Side-chain edits in a nanobody designed against a DUF4325 domain-containing protein

The target, a DUF4325 domain-containing protein from an Oxalobacteraceae bacterium: MKPSLRTPNEIGIRFLGSRDRARELRHQVEKMLAESGEVTLDFSDIQVGQSFVDELVGVLLLVRGPGVLEQLIFKSCAPNVRAAIEFVVADRYDEYVRTRAH

The starting nanobody, numbered sequentially rather than by an antibody scheme: QVQLQESGGGLVQAGGSLRLSCAVSGSDFKIIIRDWYRQAPGKQRELVASLSTSGNTDYADSVKGRFTITRDNAKNTVYLQMNSLKPEDTAVYYCHAVTTWFGGRITFNHYWGQGTQVTVSS

In silico complex, binder last:
Amino acid sequence: MKPSLRTPNEIGIRFLGSRDRARELRHQVEKMLAESGEVTLDFSDIQVGQSFVDELVGVLLLVRGPGVLEQLIFKSCAPNVRAAIEFVVADRYDEYVRTRAH
Amino acid sequence: QVQLQESGGGLVQAGGSLRLSCAVSGSDFKIIIRDWYRQAPGKQRELVASLSTSGNTDYADSVKGRFTITRDNAKNTVYLQMNSLKPEDTAVYYCHAVTTWFGGRITFNHYWGQGTQVTVSS
């Protein structure tokens, strides 16, 4: 019964850490959002770099708008992962607002 | 909770200057954007100046070159220096902040001050 405790709307994040891999995961997240409307990103196993977080979450925010973050749950974030997410989100929110205001 | 307190408004003759201040207080917040808006009688509220945590600024076309937004992070305060004031700058000026909160989800929270009147006489 252990496999039934992890829903199909959860994705495990591992630091193997290129933008290419983050892009692949982002596309998977987009598909999962279309199917379930909510996705859990589980960071329990690894540290991630800022560029990985930017490609996974930052680009998603820019393309879909800040409201997409209401559909994401960030699980098991170590302090450095949390800091990277906060920095990326702040930077891309600012970019999103500025590009829409002009 | 986050609280915004504006000061520095008043009556000034055309061509004059004012400096508005917005002090941000409260606990457990990370501010990502600090803005000034204004609303003249019978008009919609409009963005005047914006300052991100990264230091990016943006200005309404009507105030470019005359208004400058700056910050003092030690005091959690943002300023609007208004030079070469015109009667059409007459409005209530509002401080606005966007914060983030991270508790498994990320949310953006918007806070507004009470406003300060700026009146520019001809």

All structures and binding outcomes described here were predicted by computer, and none was measured.

Step 1. The binder received leucine in place of Phe102 and valine in place of Gly104, both in CDR3. Phe102 had rested against the target's Phe74, Arg82, Ile85 and Glu86, with a backbone hydrogen bond to Arg82, while Gly104 had bonded backbone to backbone with Phe74. The edits seemed to leave predicted affinity lower than that of the starting design. The variant could not be placed reliably on the target, so the cause remained open.

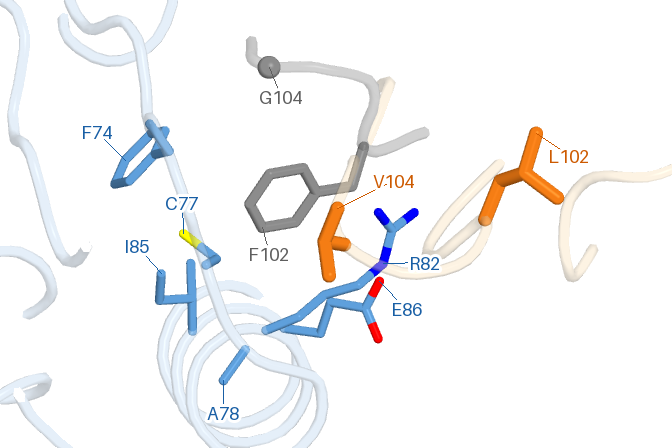
Leucine in place of Phe102 and valine in place of Gly104, laid onto the earlier pose, with old side chains gray, new ones orange, and target Phe74, Cys77, Ala78, Arg82, Ile85 and Glu86 blue. Each close-up shows one of several predicted models, with close polar atoms joined by dashes; some don't hold up in repeat predictions, and the text doesn't count them.

Step 2. Leucine in place of Phe102 was tried alone, at the same patch of target Phe74, Arg82, Ile85 and Glu86. Bearing this edit, the binder was predicted to bind less strongly. Leucine kept those neighbours and added a backbone hydrogen bond to Glu86, but probably filled the site less well than the flat ring.

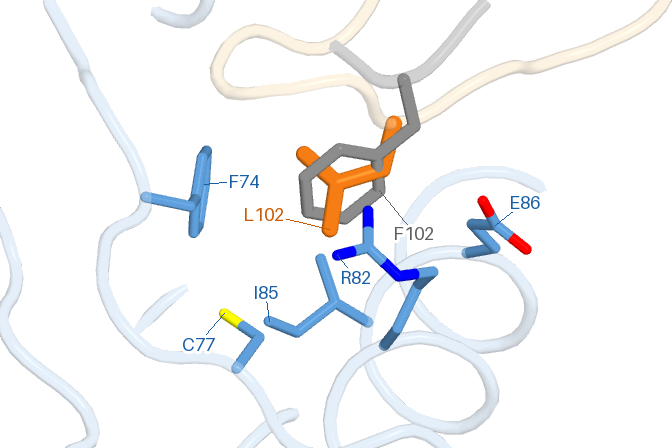
Leucine in place of Phe102, with target Phe74, Cys77, Arg82, Ile85 and Glu86.

Step 3. Leucine in place of Ile33 (CDR1) was paired with valine in place of Ser52 (CDR2). Ile33 had touched the target's Tyr93 and Asp94, and Ser52 had touched Asp94. In predicted binding the result was a tie, and the starting design was retained. Leu33 met Tyr93 and Val97, Val52 stayed on Asp94, and the binder's Lys30 lost its salt bridge to target Glu86.

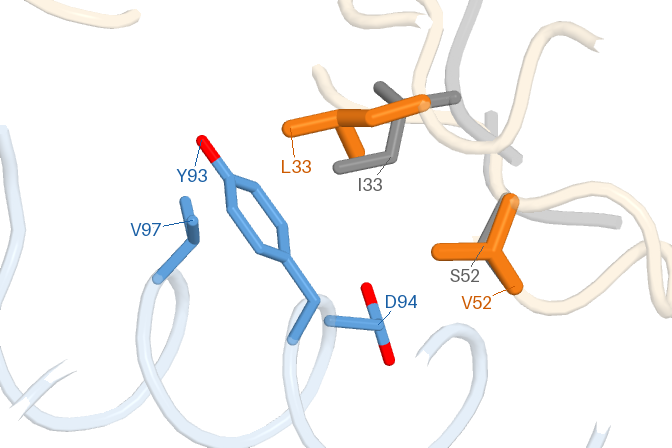
Leucine in place of Ile33 and valine in place of Ser52, with target Tyr93, Asp94 and Val97.

Step 4. The binder took tyrosine in place of Ile32, a CDR1 residue lying against target Ala90 and Tyr93, and alanine in place of Ser52, beside target Asp94. Modelled binding went down. No dependable arrangement of the complex emerged; tyrosine may have been too bulky against the helix, but neither edit was isolated.

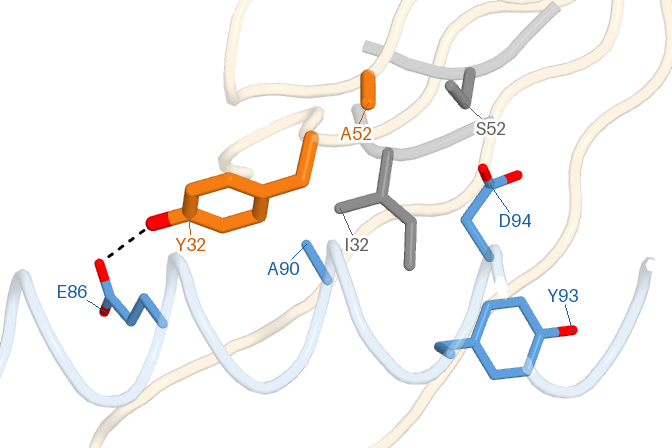
Tyrosine in place of Ile32 and alanine in place of Ser52, with target Glu86, Ala90, Tyr93 and Asp94.

Step 5. Tyrosine was introduced in place of Phe108, whose ring extended from CDR3 to the target's Pro66, Leu69, Val89 and Tyr93. The variant's computed affinity came out far behind that of the best design so far. Its position on the target was uncertain, although the added hydroxyl plausibly found neither room nor a partner in this largely nonpolar site.

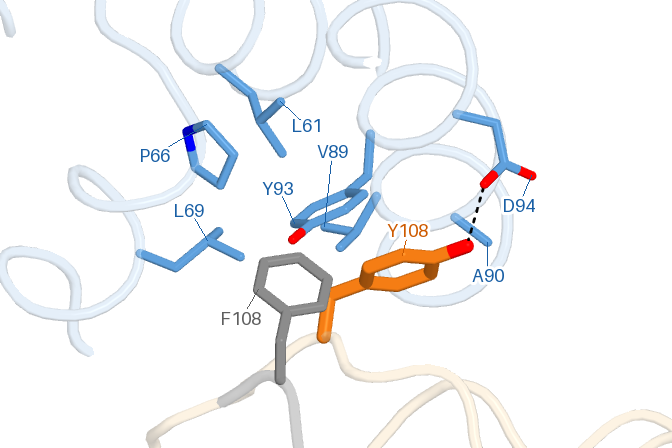
Tyrosine in place of Phe108, with target residues including Pro66, Leu69, Val89 and Tyr93.

Step 6. In CDR2, histidine was put in place of Asp58, which had touched and hydrogen-bonded to the target's His102. According to the prediction, the edit appeared to boost binding, and it was carried forward. His58 lay against target Arg98 instead. An imidazole ring can stack on arginine, which may have been worth more than a bond to the possibly mobile end of the target chain.

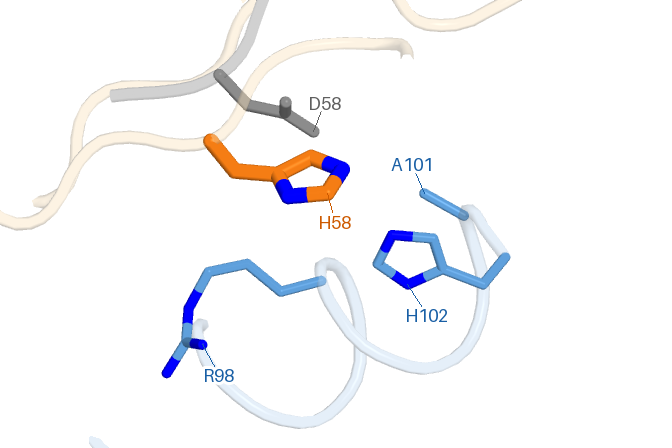
Histidine in place of Asp58, with target Arg98, Ala101 and His102.

Step 7. Tryptophan in place of Phe102 enlarged the ring that met target Phe74, Arg82, Ile85 and Glu86. This seemed to leave predicted affinity lower than that of the His58 design. The indole touched the same residues, but the backbone hydrogen bond to Arg82 disappeared, suggesting that the extra bulk had shifted the loop.

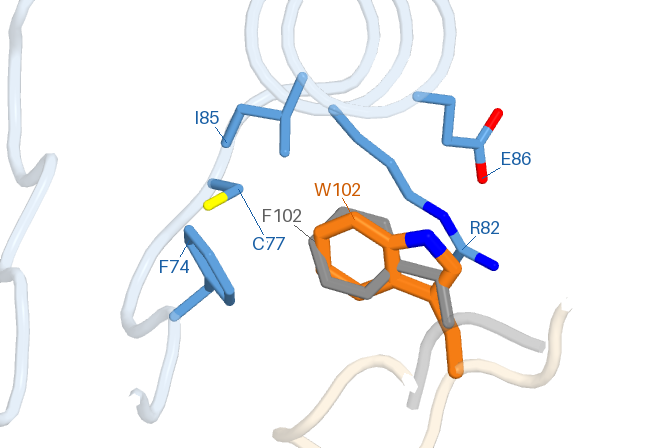
Tryptophan in place of Phe102, with target Phe74, Cys77, Arg82, Ile85 and Glu86.

Step 8. Aspartate was tried in place of Phe108, the binder's contact with target Pro66, Leu69, Val89 and Tyr93. With this edit the binder was expected to bind much less strongly. No reliable binding geometry was found, consistent with the cost of losing a hydrophobic ring and offering a charge to a nonpolar surface.

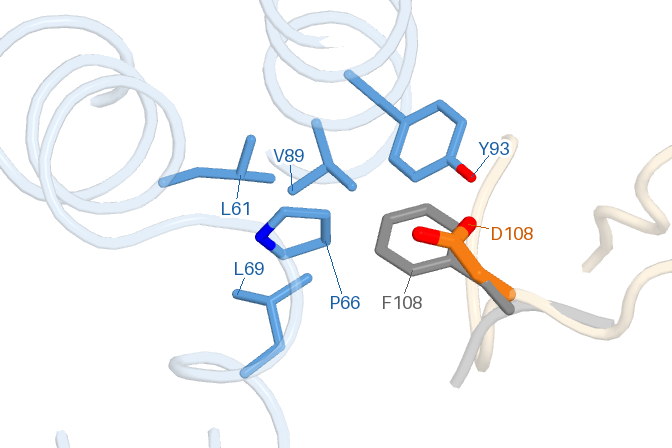
Aspartate in place of Phe108, laid onto the earlier pose, with target Leu61, Pro66, Leu69, Val89 and Tyr93.

Step 9. Valine in place of Ile33 accompanied tryptophan in place of Phe108. The isoleucine had adjoined target Tyr93 and Asp94, and the phenylalanine had occupied the nonpolar site around Leu69. In modelled binding, the advantage went to the best design so far by a wide margin. The complex was too uncertain to interpret; crowding by tryptophan was possible, but valine could also have contributed.

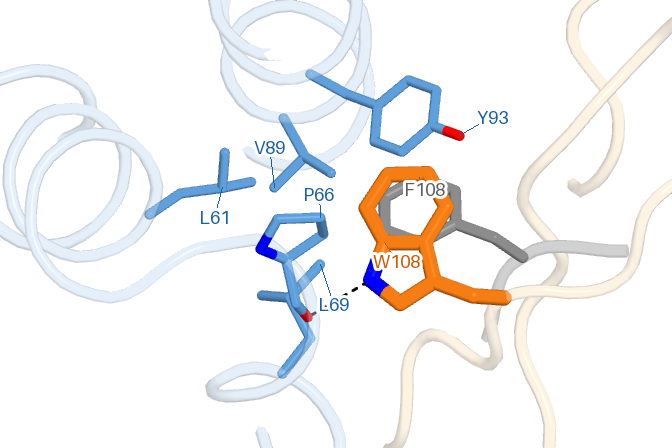
Tryptophan in place of Phe108, with target Leu61, Pro66, Leu69, Val89 and Tyr93.

Step 10. Valine in place of Phe108 put a small hydrocarbon where the ring had met target Pro66, Leu69, Val89 and Tyr93. Predicted binding fell sharply. Again no trustworthy placement resulted. Hydrophobicity alone was apparently insufficient, perhaps because valine, short and branched near the backbone, could not reach into the site.

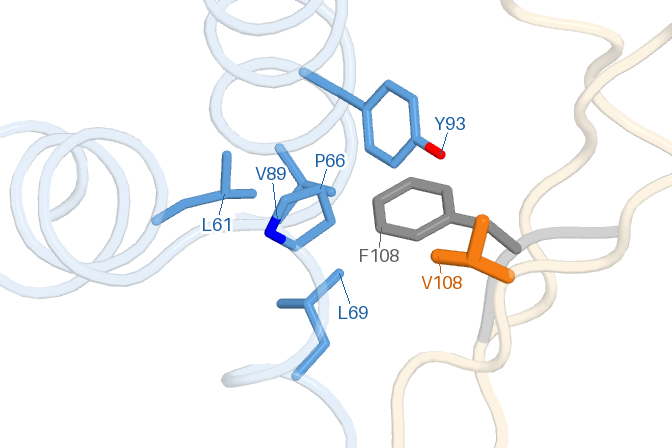
Valine in place of Phe108, with target Leu61, Pro66, Leu69, Val89 and Tyr93.

Step 11. The binder received arginine in place of Ile33 and, in CDR3, threonine in place of Val98. Both old residues had touched the target's Tyr93, and Ile33 also Asp94. Computed affinity came out ahead of the best design so far, and both edits were kept. Arg33 lay along Tyr93, Asp94 and Val97 and formed a salt bridge with Asp94. Thr98 stayed on Tyr93, although the binder's His110 lost its hydrogen bond to that residue. The new charge pair offered a likely explanation, but its share could not be separated from that of threonine.

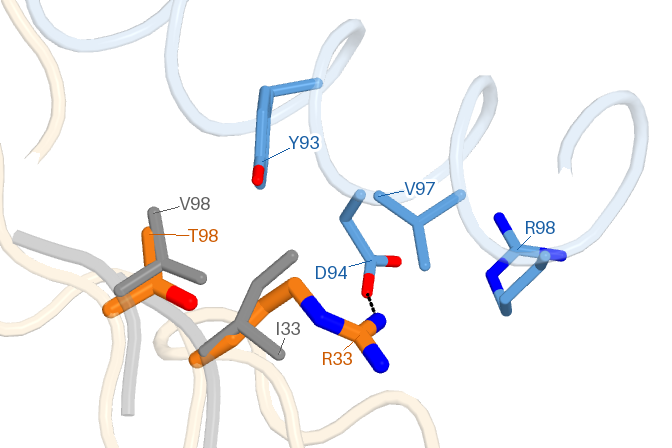
Arginine in place of Ile33 and threonine in place of Val98, with target Tyr93, Asp94, Val97 and Arg98.

Step 12. Isoleucine in place of Gly104 was combined with tryptophan in place of Ile106, also in CDR3. Gly104 had bonded to the backbone of target Phe74, and Ile106 had nestled among Leu69, Phe74 and Val89. In the prediction, the pair appeared to compromise binding severely. The backbone bond survived, while Trp106 left Phe74 and touched Leu69, Ile85, Glu86 and Val89. The indole may have been too large for the original niche, though Ile104 could have shared the blame.

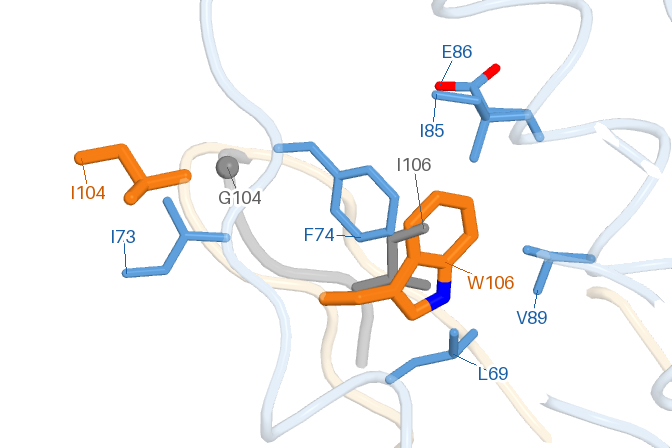
Tryptophan in place of Ile106 and isoleucine in place of Gly104, with target Leu69, Ile73, Phe74, Ile85, Glu86 and Val89.

Step 13. The edits were leucine in place of Ser54, a CDR2 residue that only grazed target Asp91, and isoleucine in place of Thr98, next to target Tyr93. Together they seemed to lower predicted affinity. Leu54 reached the target's Phe87 and Asp91, and Ile98 remained on Tyr93, so the contacts did not explain the loss.

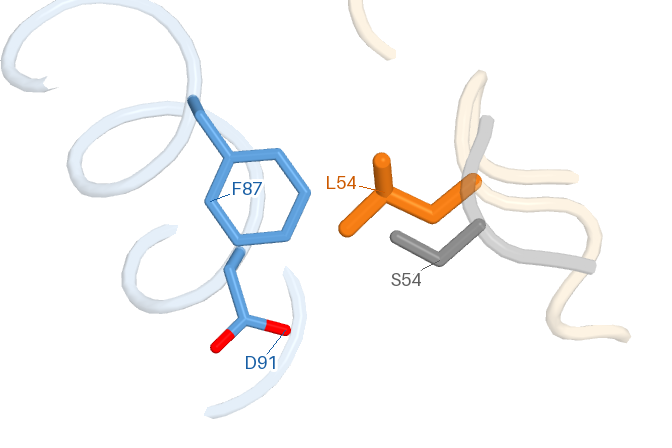
Leucine in place of Ser54, with target Phe87 and Asp91.

Step 14. Aspartate was put in place of Gly104, whose backbone was hydrogen-bonded to that of Phe74 in a target strand. Bearing this edit, the binder was predicted to bind more strongly, and it became the best design so far. Asp104 made the same bond and no new contact, leaving the gain unexplained. A residue less flexible than glycine may have steadied the loop, although valine and isoleucine had been present here in poorer variants, each alongside another edit.

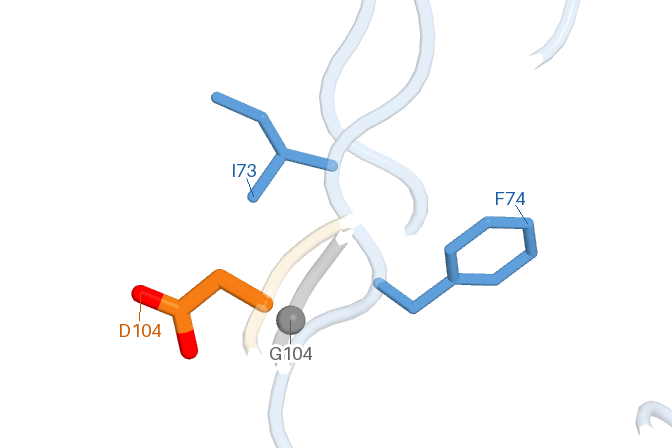
Aspartate in place of Gly104, with target Ile73 and Phe74.

Step 15. CDR3 received methionine in place of Thr100, which had no consistent target contact, and leucine in place of Phe108, which had touched target Pro66, Leu69, Val89 and Tyr93. The advantage in predicted binding went to the variant, and both edits were carried forward. Leu108 retained only Leu69 and Tyr93, but Met100 reached Glu86 and Val89, and the binder's Gly103 gained a backbone hydrogen bond to target Arg82. Methionine may have covered surface that the ring had vacated; whether leucine would have helped alone was not established.

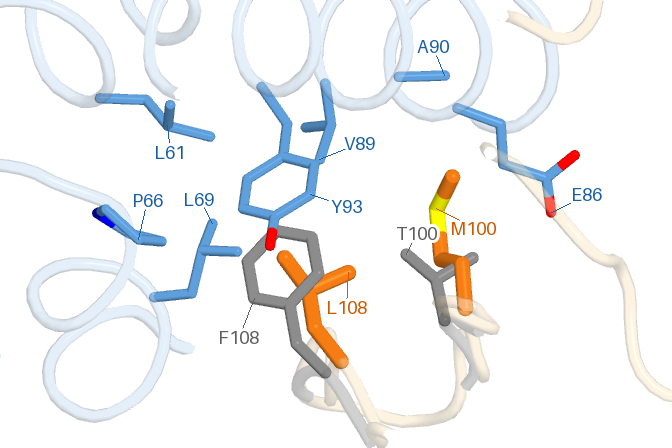
Leucine in place of Phe108 and methionine in place of Thr100, with target residues including Pro66, Leu69, Glu86, Val89 and Tyr93.

Step 16. Glutamate in place of Arg33 came with threonine in place of Phe102. Arg33 had paired with target Asp94 and touched Tyr93 and Val97, while Phe102 had met Phe74, Arg82, Ile85 and Glu86. Modelled binding was down against the best design so far. Glu33 brought a like charge close to Asp94, and Thr102 lost Phe74 and Ile85. Either change could have outweighed the new hydrogen bonds from Thr102 to target Glu86 and from Thr98 to target Tyr93.

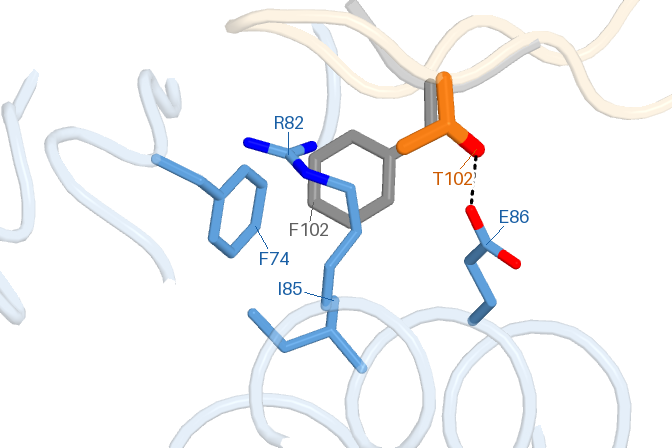
Threonine in place of Phe102, with target Phe74, Arg82, Ile85 and Glu86.

Step 17. The binder took threonine in place of Lys30, the CDR1 salt-bridge partner of target Glu86, and phenylalanine in place of Thr98, beside target Tyr93. Its computed affinity came out far behind. Thr30 made no lasting contact, and Phe98 met Ala90 and Tyr93. The binder's Arg33 also came away from Tyr93 and Val97, and His58 from target Arg98, suggesting that crowding by the ring compounded the loss of the charge pair.

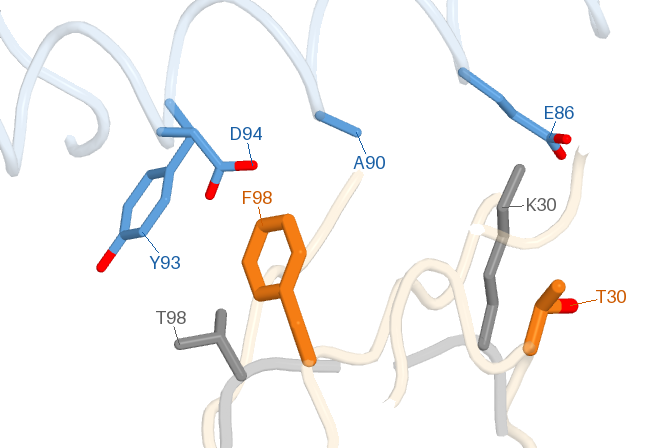
Phenylalanine in place of Thr98 and threonine in place of Lys30, with target Glu86, Ala90, Tyr93 and Asp94.

Step 18. Glutamate was introduced in place of Phe102, the ring against target Phe74, Arg82, Ile85 and Glu86. As modelled, the edit appeared to weaken binding greatly. Glu102 held no stable contact, presumably disfavored by the nonpolar residues and repelled by Glu86. The binder's Gly103 lost its bond to target Arg82, and Ile32 left target Tyr93. New contacts elsewhere, including binder Trp101 on target Phe74, did not compensate.

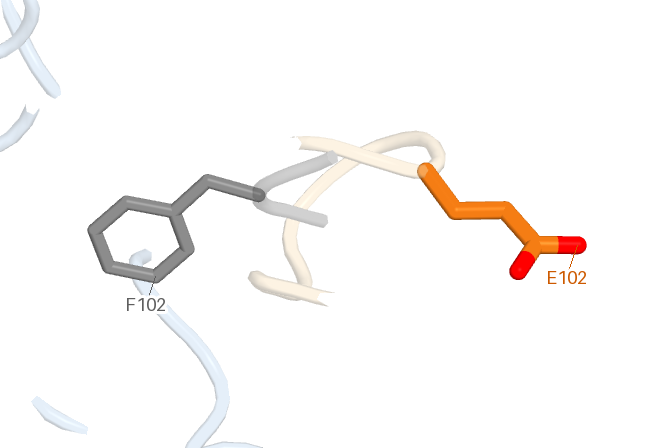
Glutamate in place of Phe102, with the old binder laid onto the new pose and no target residue near enough to draw.

Step 19. Aspartate in place of Ser52 was paired with tryptophan in place of Leu108. The serine had touched target Asp94, and the leucine target Leu69 and Tyr93. The edits seemed to leave predicted affinity much lower. Asp52 sat near the like charge of Asp94, while Trp108 lost Leu69, spread over Leu61, Pro66, Glu70, Val89 and Tyr93, and hydrogen-bonded to the Pro66 backbone. Repulsion, excess bulk or both probably outweighed the broader contact.

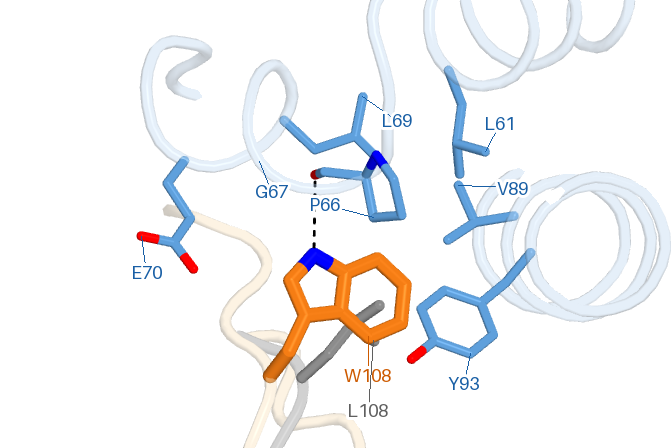
Tryptophan in place of Leu108, with target residues including Leu61, Pro66, Leu69, Glu70, Val89 and Tyr93.

The best design overall was that of step 15, which differed from the start by Arg33, His58, Thr98, Met100, Asp104 and Leu108. It was predicted to bind far better than the starting nanobody, and its interface was modelled with confidence.

Its sequence: QVQLQESGGGLVQAGGSLRLSCAVSGSDFKIIRRDWYRQAPGKQRELVASLSTSGNTHYADSVKGRFTITRDNAKNTVYLQMNSLKPEDTAVYYCHATTMWFGDRITLNHYWGQGTQVTVSS

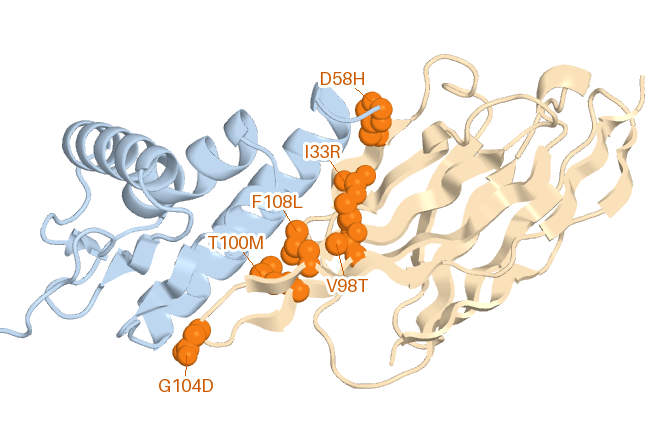
The whole final complex, with the target pale blue, the binder pale orange, and the side chains that differ from the start as orange spheres.

The predictions favored a binder whose CDR3 covered the nonpolar surface between the target's strand and helices with closely fitting side chains. Phenylalanine at binder position 102 outperformed leucine, tryptophan and glutamate, and Ile106 lay against target Leu69, Phe74 and Val89. Position 108 was best served by phenylalanine, or by leucine together with Met100. Backbone hydrogen bonds from positions 102 to 104 held the loop to target Arg82 and Phe74, with aspartate preferred to glycine at 104.

Around this core, the favored design matched the target's acids with bases: binder Lys30 with Glu86, Arg33 with Asp94, and Arg105 with Glu38. It also set His58 against target Arg98, and the compact Ile32 and Thr98 against target Tyr93. The predictions argued most clearly against an acid at binder position 102 or 108, and against tyrosine or valine at 108. On the weaker evidence of paired edits, they also discouraged tryptophan at 106 or 108, a large ring at 32 or 98, removal of Lys30, and a negative charge at 33 or 52 facing the target's Asp94.